# A nanobody against a NIPSNAP family protein

The starting design was a 115-residue nanobody that sat against a mostly helical face of its target, a NIPSNAP family protein from Verrucomicrobiota. Nothing was tested at the bench: all structures and effects on binding are a model's predictions.

Target sequence: MIYHCIRYTIDPHKLGDFEAYARRWMEGGIIRRCGGKPLGYFLPKKGLGGADNIALALIGFENLTAYEAYREKLMSDLEARENLAHAEKSRCILVEDRSWFSHLGEEGK

Starting nanobody: QLQLVESGGGLVQAGGSMRLSCAASRNLNNFFLGWHRQAPGKQRELVAKILLVTTRYADSVKGRFTISRDNTKNTVYLQMNSLKVEDTAVYYCAADSYWTLKEYWGQGTQVTVSS

Modelled complex:
């Protein structure tokens, strides 16, 4: 398993728009029907110290072949395209930083 | 915005070779790249596609055509060997931003294979 991480820097005045964007990804089943295995979207919690406008999304894939198939399916998914257009129009996302991780589990995973 | 400009088309005899080039206006990182073609009176069809770890070809061109990319030159290529009259078409470069889910197309270049 490999994990794709998206670190979002969000316009602090538009956190609600970002939450709606993240909710459509997670509640609509888009990621799963396109072949992703989401750990989830992790939304900012204000007032706990640290940055108040950072979010993460973590999505698992068996390998890069599964990931490229996932991206191809998203290209033809109407709800995925609409959700991205909504985020673009609101300009709630200032930066997207993308990274790949391998998982190191407690019991040799 | 991404602009794509094809070049290298023209007239070639059957059995000959030709290389198409597609210049991009910016880097092609985070794009799936492809060549499509449209023959007169037919629908546009995929010829070749290069993803992250996979390269695909239409059955009609397997073993004859090779897609490649040079990210340092922001260019994608289609090497066409053993050309047939049936390969006569307008060839289009395509780029899919797999992060933003947007498609970009070139204006096309004509390839004519004479017998």
């Amino acid at each position: 398993m490999i994990y794709h991480c998206i670190r979002y820097t969000i316009d602090p005045h538009k956190l609600g728009d970002f939450e709606a964007y993240a909710r459509r990804w997670m509640e609509g089943g888009i990621i799963r029907r396109c072949g992703g295995k989401p750990l989830g979207y992790f939304l900012p919690k204000k007032g706990l110290g640290g940055a108040d406008n950072i979010a993460l999304a973590l999505i698992g894939f068996e390998n890069l072949t599964a990931y490229e198939a996932y991206r191809e399916k998203l290209m033809s998914d109407l709800e995925a395209r609409e959700n991205l257009a909504h985020a673009e129009k609101s300009r709630c996302i200032l930066v997207e930083d993308r990274s790949w991780f391998s998982h190191l589990g407690e019991e040799g995973k | 915005q991404l602009q794509l400009v094809e070049s290298g088309g023209g007239l070639v005899q059957a059995g000959g070779s030709m290389r198409l080039s597609c210049a991009a206006s910016r880097n092609l990182n985070n794009f799936f790249l492809g060549w499509h073609r449209q023959a007169p009176g037919k629908q546009r069809e995929l010829v070749a596609k290069i993803l992250l770890v996979t390269t695909r070809y239409a059955d009609s061109v397997k073993g004859r055509f090779t897609i490649s990319r040079d990210n340092t030159k922001n260019t994608v290529y289609l090497q066409m060997n053993s050309l047939k009259v049936e390969d006569t078409a307008v060839y289009y470069c395509a780029a899919d931003s797999y992060w933003t889910l947007k498609e970009y197309w070139g204006q096309g270049t004509q390839v004519t294979v004479s017998s």

Residues are numbered sequentially along each chain, without an antibody numbering scheme.

All three binding loops touched the target. In CDR1, F32 lay against target E68, R71 and E72. In CDR2, L51, L52 and V53 covered parts of the helix from target L64 to E72, the backbone of residues 52 to 54 hydrogen-bonded to target E68, and K49 and R56 formed salt bridges with target E72.

In CDR3, the backbones of Y98 and W99 bonded to target R71, while D96 and E103 touched target M75. Binder L101 sat in a largely hydrophobic patch, and its neighbor K102 paired with target E88. Each variant was made from the incumbent, the best design so far, and compared with it.

## The hydrophobic patch and the acidic helix face

L101Q ranked far worse than the starting design. The leucine had nestled among target L74, M75, A80, R81 and L84, with a backbone hydrogen bond to R81. With glutamine, the nanobody could not be placed reliably. A polar amide is costly to bury without hydrogen-bond partners, which probably made it a poor match here.

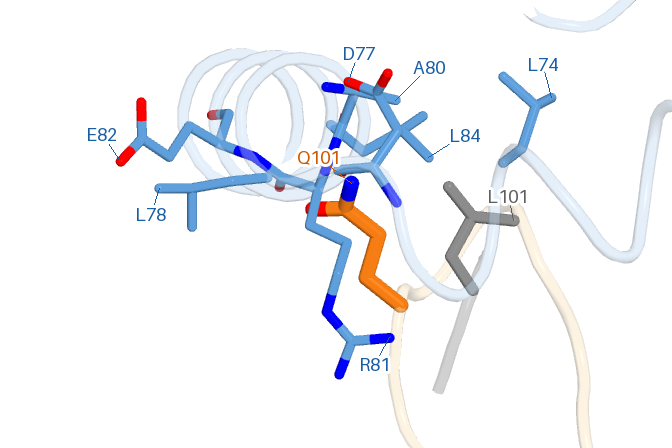
L101Q laid onto the earlier pose, with the old side chain gray, the new one orange and target residues, including L74, A80, R81 and L84, blue. Each close-up shows one of several predicted models, with close polar atoms joined by dashes; the discussion ignores those that don't recur across predictions.

L51N, in CDR2, was predicted to weaken binding sharply. Leucine had rested against target E68 and E72, and the variant had no dependable pose. Glutamate carries nonpolar methylene groups beneath its charged tip, and a shorter, polar asparagine may have covered them poorly.

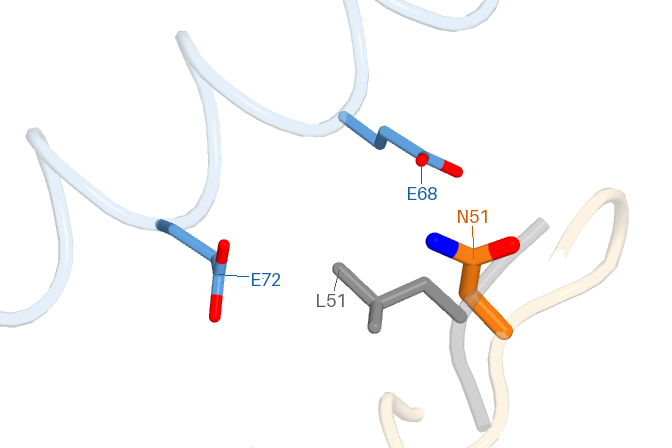
L51N laid onto the earlier pose, beside target E68 and E72.

## CDR3 and CDR2 along the helices

D96E ranked worse. Either acid touched target M75, but elsewhere binder Y98 gained contact with target Y67 and binder L101 stopped packing against target R81. Since the charge was unchanged, the extra methylene may have nudged CDR3 into a less favorable fit.

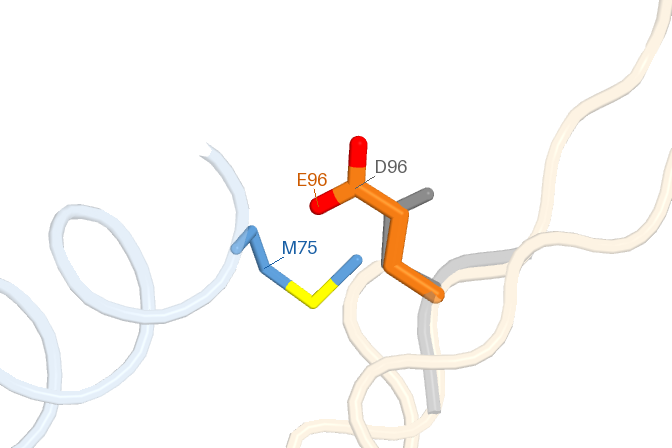
D96E next to target M75.

With K102Y, predicted binding became much weaker. Lysine had formed a salt bridge with target E88, which neutral tyrosine cannot do. That loss, or the ring's bulk, could account for the result, although the variant's placement was too uncertain to tell.

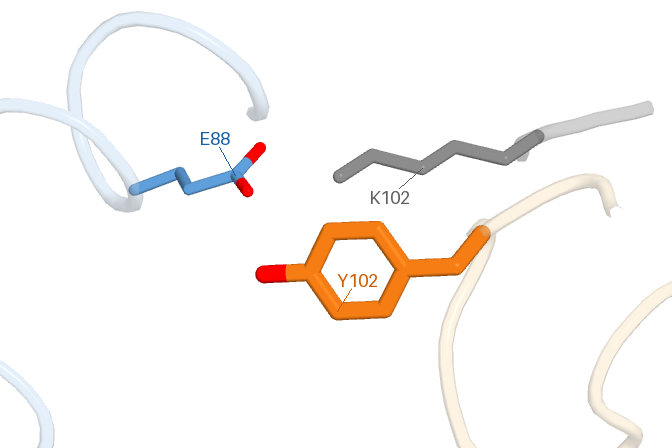
K102Y and target E88.

The W99Q variant ranked far worse. Glutamine still touched R98, on a target strand, but the backbone hydrogen bond to target R71 disappeared. Binder L101 also lost packing against target A80 and R81, as did binder V53 against target T65. A ring at position 99 may therefore have helped seat the wider interface.

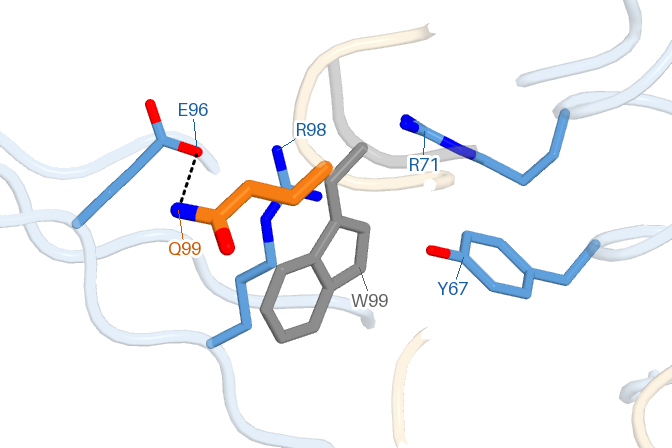
W99Q among target Y67, R71, E96 and R98.

Back in CDR2, L52S was predicted to weaken binding greatly. Leucine had leaned on target Y67 while its backbone bonded to target E68, and no trustworthy pose emerged with serine. Serine offers the same backbone groups, so the missing hydrophobic side chain was the likelier cause.

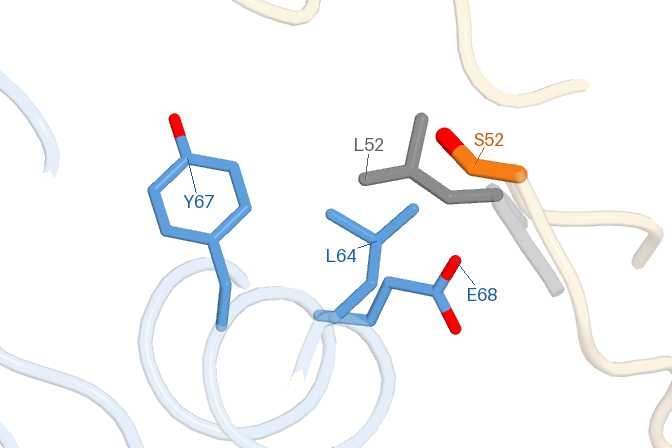
L52S near target L64, Y67 and E68.

L101F ranked worse than the incumbent, still the starting design. Phenylalanine kept target L74, M75 and L84 and reached R71, but gave up A80 and R81, including the backbone bond. Binder W99 also lost its bond to target R71. Hydrophobicity alone seemed insufficient, with the patch fitting a branched leucine more closely than a flat ring.

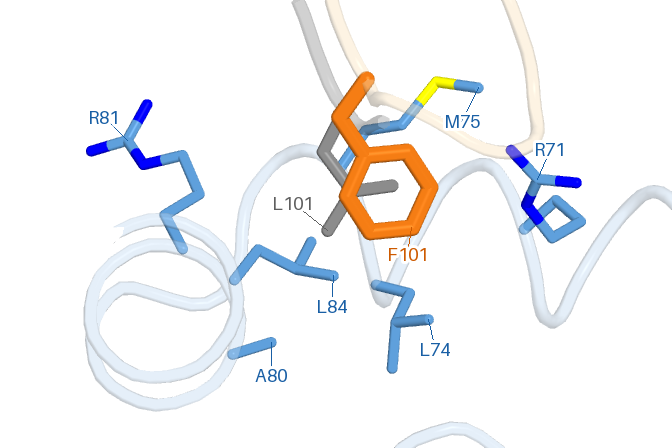
L101F amid target R71, L74, M75, A80, R81 and L84.

## Beside the target's arginines

Together, Y98R and W99Y ranked far worse. The new arginine touched target R71 and M75 but lacked the old backbone bond to R71. The new tyrosine hydrogen-bonded to target Y67 and R71 and lay against target R71 and R98. Elsewhere, binder L51, V53 and D96 lost contact with target E72, T65 and M75, respectively. This variant alone could not show which mutation was responsible.

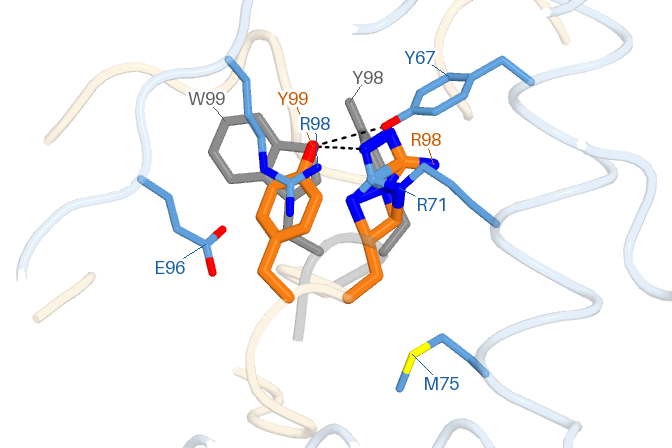
Y98R and W99Y with target Y67, R71, M75, E96 and R98.

W99Y by itself ranked better and became the incumbent. Tyrosine kept the contact with target R98 and packed against target R71 in place of the backbone bond, while binder T54 gained packing against target E68. Aromatic rings pair well with arginine's flat, charged group, and the smaller ring may have fitted more easily in this design. The result also implicated Y98R in the preceding loss, perhaps because it put positive charge beside target R71.

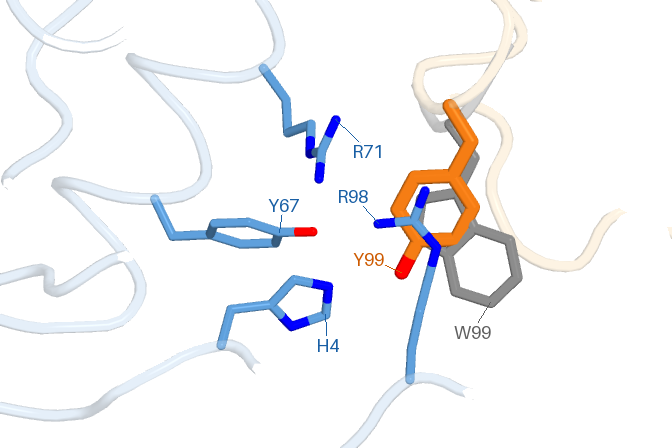
W99Y beside target H4, Y67, R71 and R98.

## Salt bridges and the surroundings of target M75

Combining R56K with D96E was predicted to weaken binding substantially. Lysine preserved the salt bridge to target E72, and glutamate still touched target M75, so the contacts did not explain the drop. D96E had been unfavorable alone, but in an earlier design, leaving the share due to R56K uncertain.

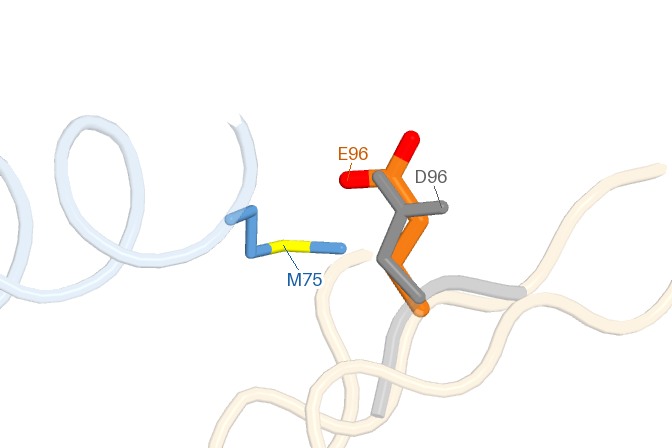
D96E, from the variant also carrying R56K, beside target M75.

The pair L101V and K102D ranked far worse. Valine retained only target M75 from leucine's patch, and aspartate had no lasting contact where lysine had paired with target E88. Binder F32 and Y98 newly touched target M75. Shorter reach at 101 and a reversed charge at 102 were both plausible causes, but their effects were not separated.

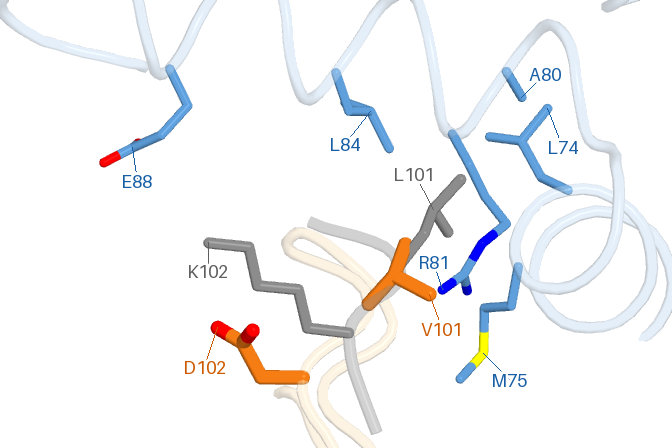
L101V and K102D with target L74, M75, A80, R81, L84 and E88.

S97D was predicted to strengthen binding, and it joined W99Y in the incumbent. Serine and aspartate alike only grazed target M75, and binder T54 lost its packing against target E68, so direct contacts gave no explanation. An effect on CDR3's shape or overall charge was possible.

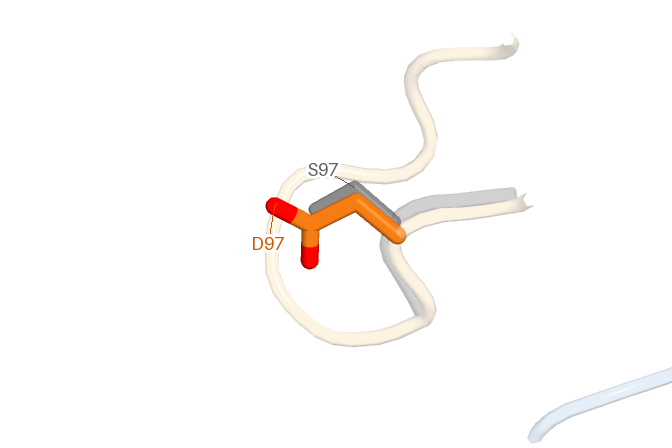
S97D, with no target residue near enough to be drawn.

## CDR1 and the nonpolar contacts

N29D with L52I ranked better, and both were carried forward. Position 29, in CDR1, made no persistent target contact before or after. Isoleucine, like the incumbent's leucine, packed against target Y67 and E68 and bonded to E68 through its backbone, while binder F32 gained contact with target M75. Isoleucine preserved the hydrophobic bulk that serine had removed, but neither mutation could be credited individually.

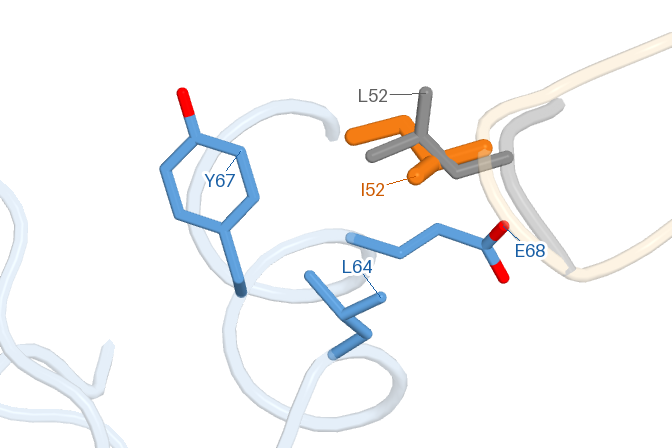
L52I, from the variant also carrying N29D, near target L64, Y67 and E68.

F32K plus L101W ranked far below this new incumbent. At position 32, lysine kept target M75 but traded the ring's packing against target R71 and E72 for a salt bridge to E72. Binder K49 and R56 lost their own bridges to that glutamate, suggesting competition for it. Binder Y98 gained contacts with target E72 and M75, and binder D96 left M75. Tryptophan touched the same residues as leucine, although its bulk could also have contributed to the loss.

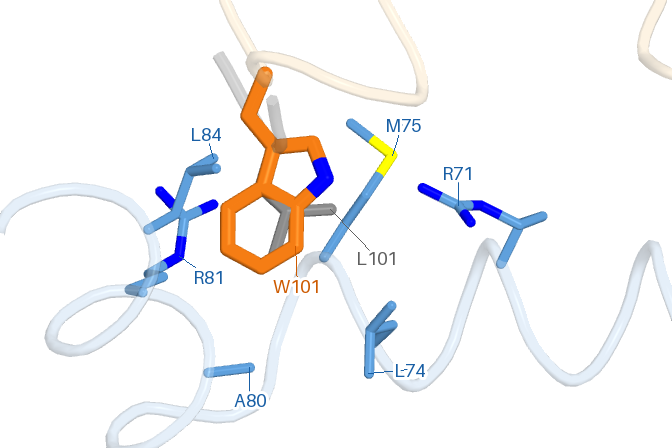
L101W, from the variant also carrying F32K, amid target R71, L74, M75, A80, R81 and L84.

## Around target Y67 and R71

Y98F left the ranking essentially unchanged, and the incumbent stayed. Phenylalanine reproduced both the packing and the backbone hydrogen bond with target R71, suggesting that the tyrosine hydroxyl added little.

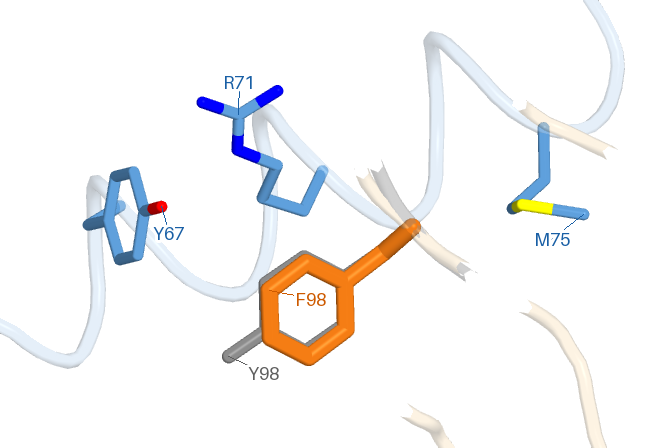
Y98F beside target Y67, R71 and M75.

In CDR2, V53W was predicted to weaken binding. Tryptophan kept target L64 and the backbone bond to E68, but exchanged packing against target T65 for Y67 and E68. Compact valine may simply have fitted this end of the helix more comfortably.

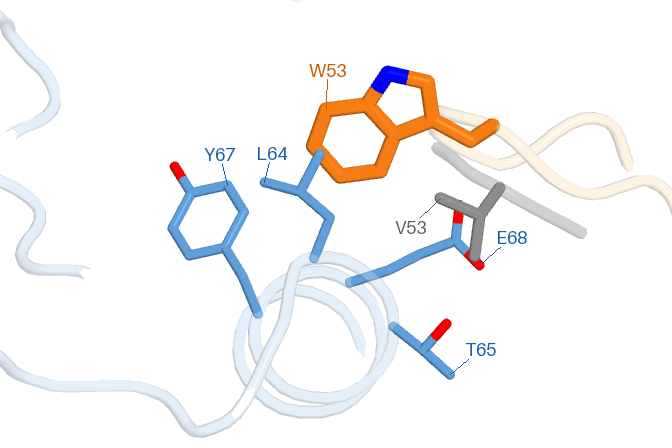
V53W with target L64, T65, Y67 and E68.

The Y99R variant ranked worse. Tyrosine had lain against target R71 and R98, whereas arginine retained only R98 and brought its own positive charge close to it. Repulsion, along with loss of the ring, was a likely explanation.

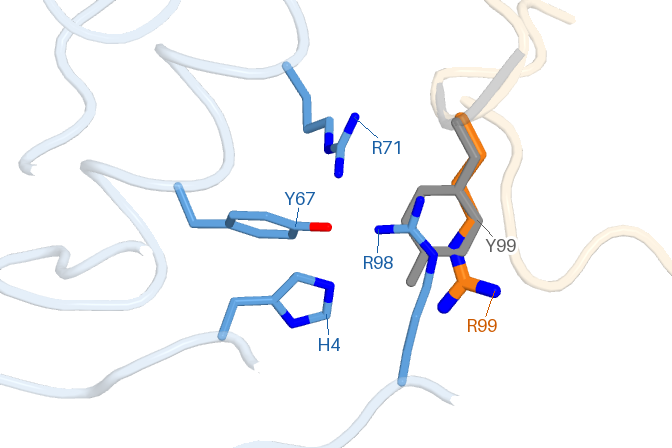
Y99R near target H4, Y67, R71 and R98.

Predicted binding weakened with Y98Q. Glutamine preserved the packing and backbone bond with target R71 and added a hydrogen bond to target Y67. At target M75, binder E103 gained contact while binder F32 lost it. Given the neutral result with phenylalanine, the ring seemed to be worth more than an added hydrogen bond.

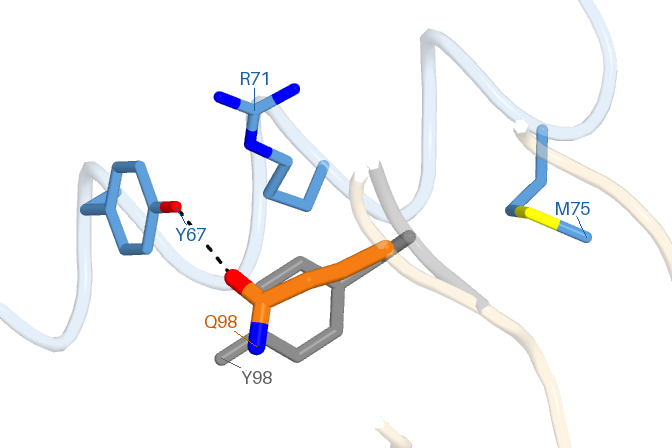
Y98Q beside target Y67, R71 and M75.

Y99W, which restored the starting residue, ranked about level with the incumbent and was not adopted. Tryptophan touched target R98 but lacked tyrosine's packing against target R71. Tyrosine's earlier advantage may thus have depended on the surrounding sequence, which had since changed.

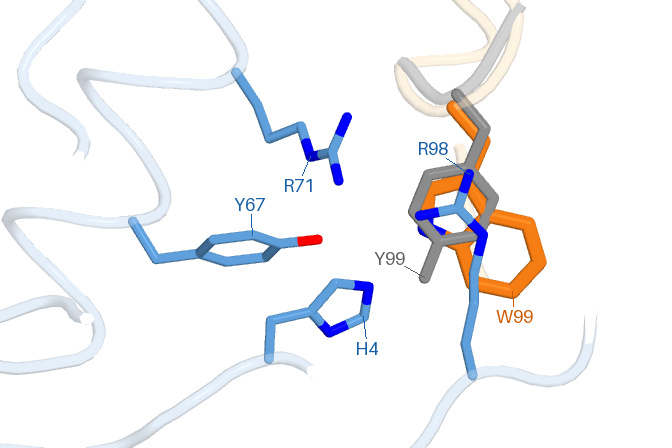
Y99W with target H4, Y67, R71 and R98.

## The whole interface

The best design overall carried N29D, L52I, S97D and W99Y. It ranked far better than the start, and its interface was predicted with confidence.

Final nanobody: QLQLVESGGGLVQAGGSMRLSCAASRNLDNFFLGWHRQAPGKQRELVAKILIVTTRYADSVKGRFTISRDNTKNTVYLQMNSLKVEDTAVYYCAADDYYTLKEYWGQGTQVTVSS

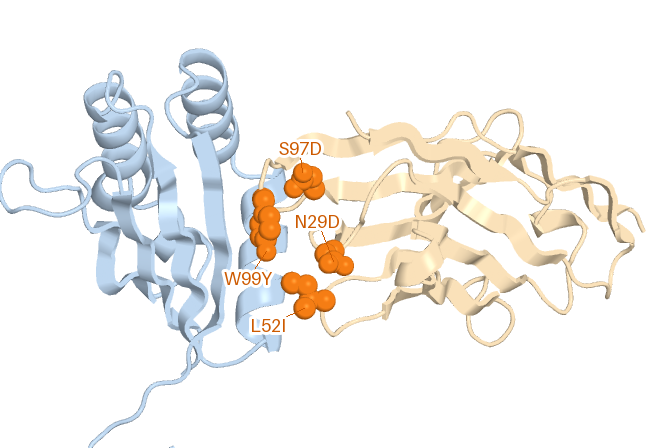
The final complex, with the target pale blue, the binder pale orange and side chains that differ from the start as orange spheres.

In CDR3, the predictions favored leucine at binder position 101, set among target L74, M75, A80, R81 and L84. Glutamine and phenylalanine ranked worse there, as did paired mutations that included valine or tryptophan. Beside the target's arginines, they favored aromatic rings: tyrosine or phenylalanine at binder position 98, and tyrosine or, in the final background, tryptophan at 99.

In CDR2, they favored aliphatic side chains of moderate size, with leucine at 51, isoleucine or leucine at 52 and valine at 53, on a backbone hydrogen-bonded to target E68. The best design also kept F32 against the helix, K49 and R56 paired with target E72, and K102 paired with target E88. Aspartate was preferred at binder positions 96 and 97, though the contacts did not explain the latter.

The predictions argued against making the hydrophobic contacts polar, putting large rings at binder positions 53 or 101, giving up the lysine at 102, or placing positive charge beside target R71 and R98.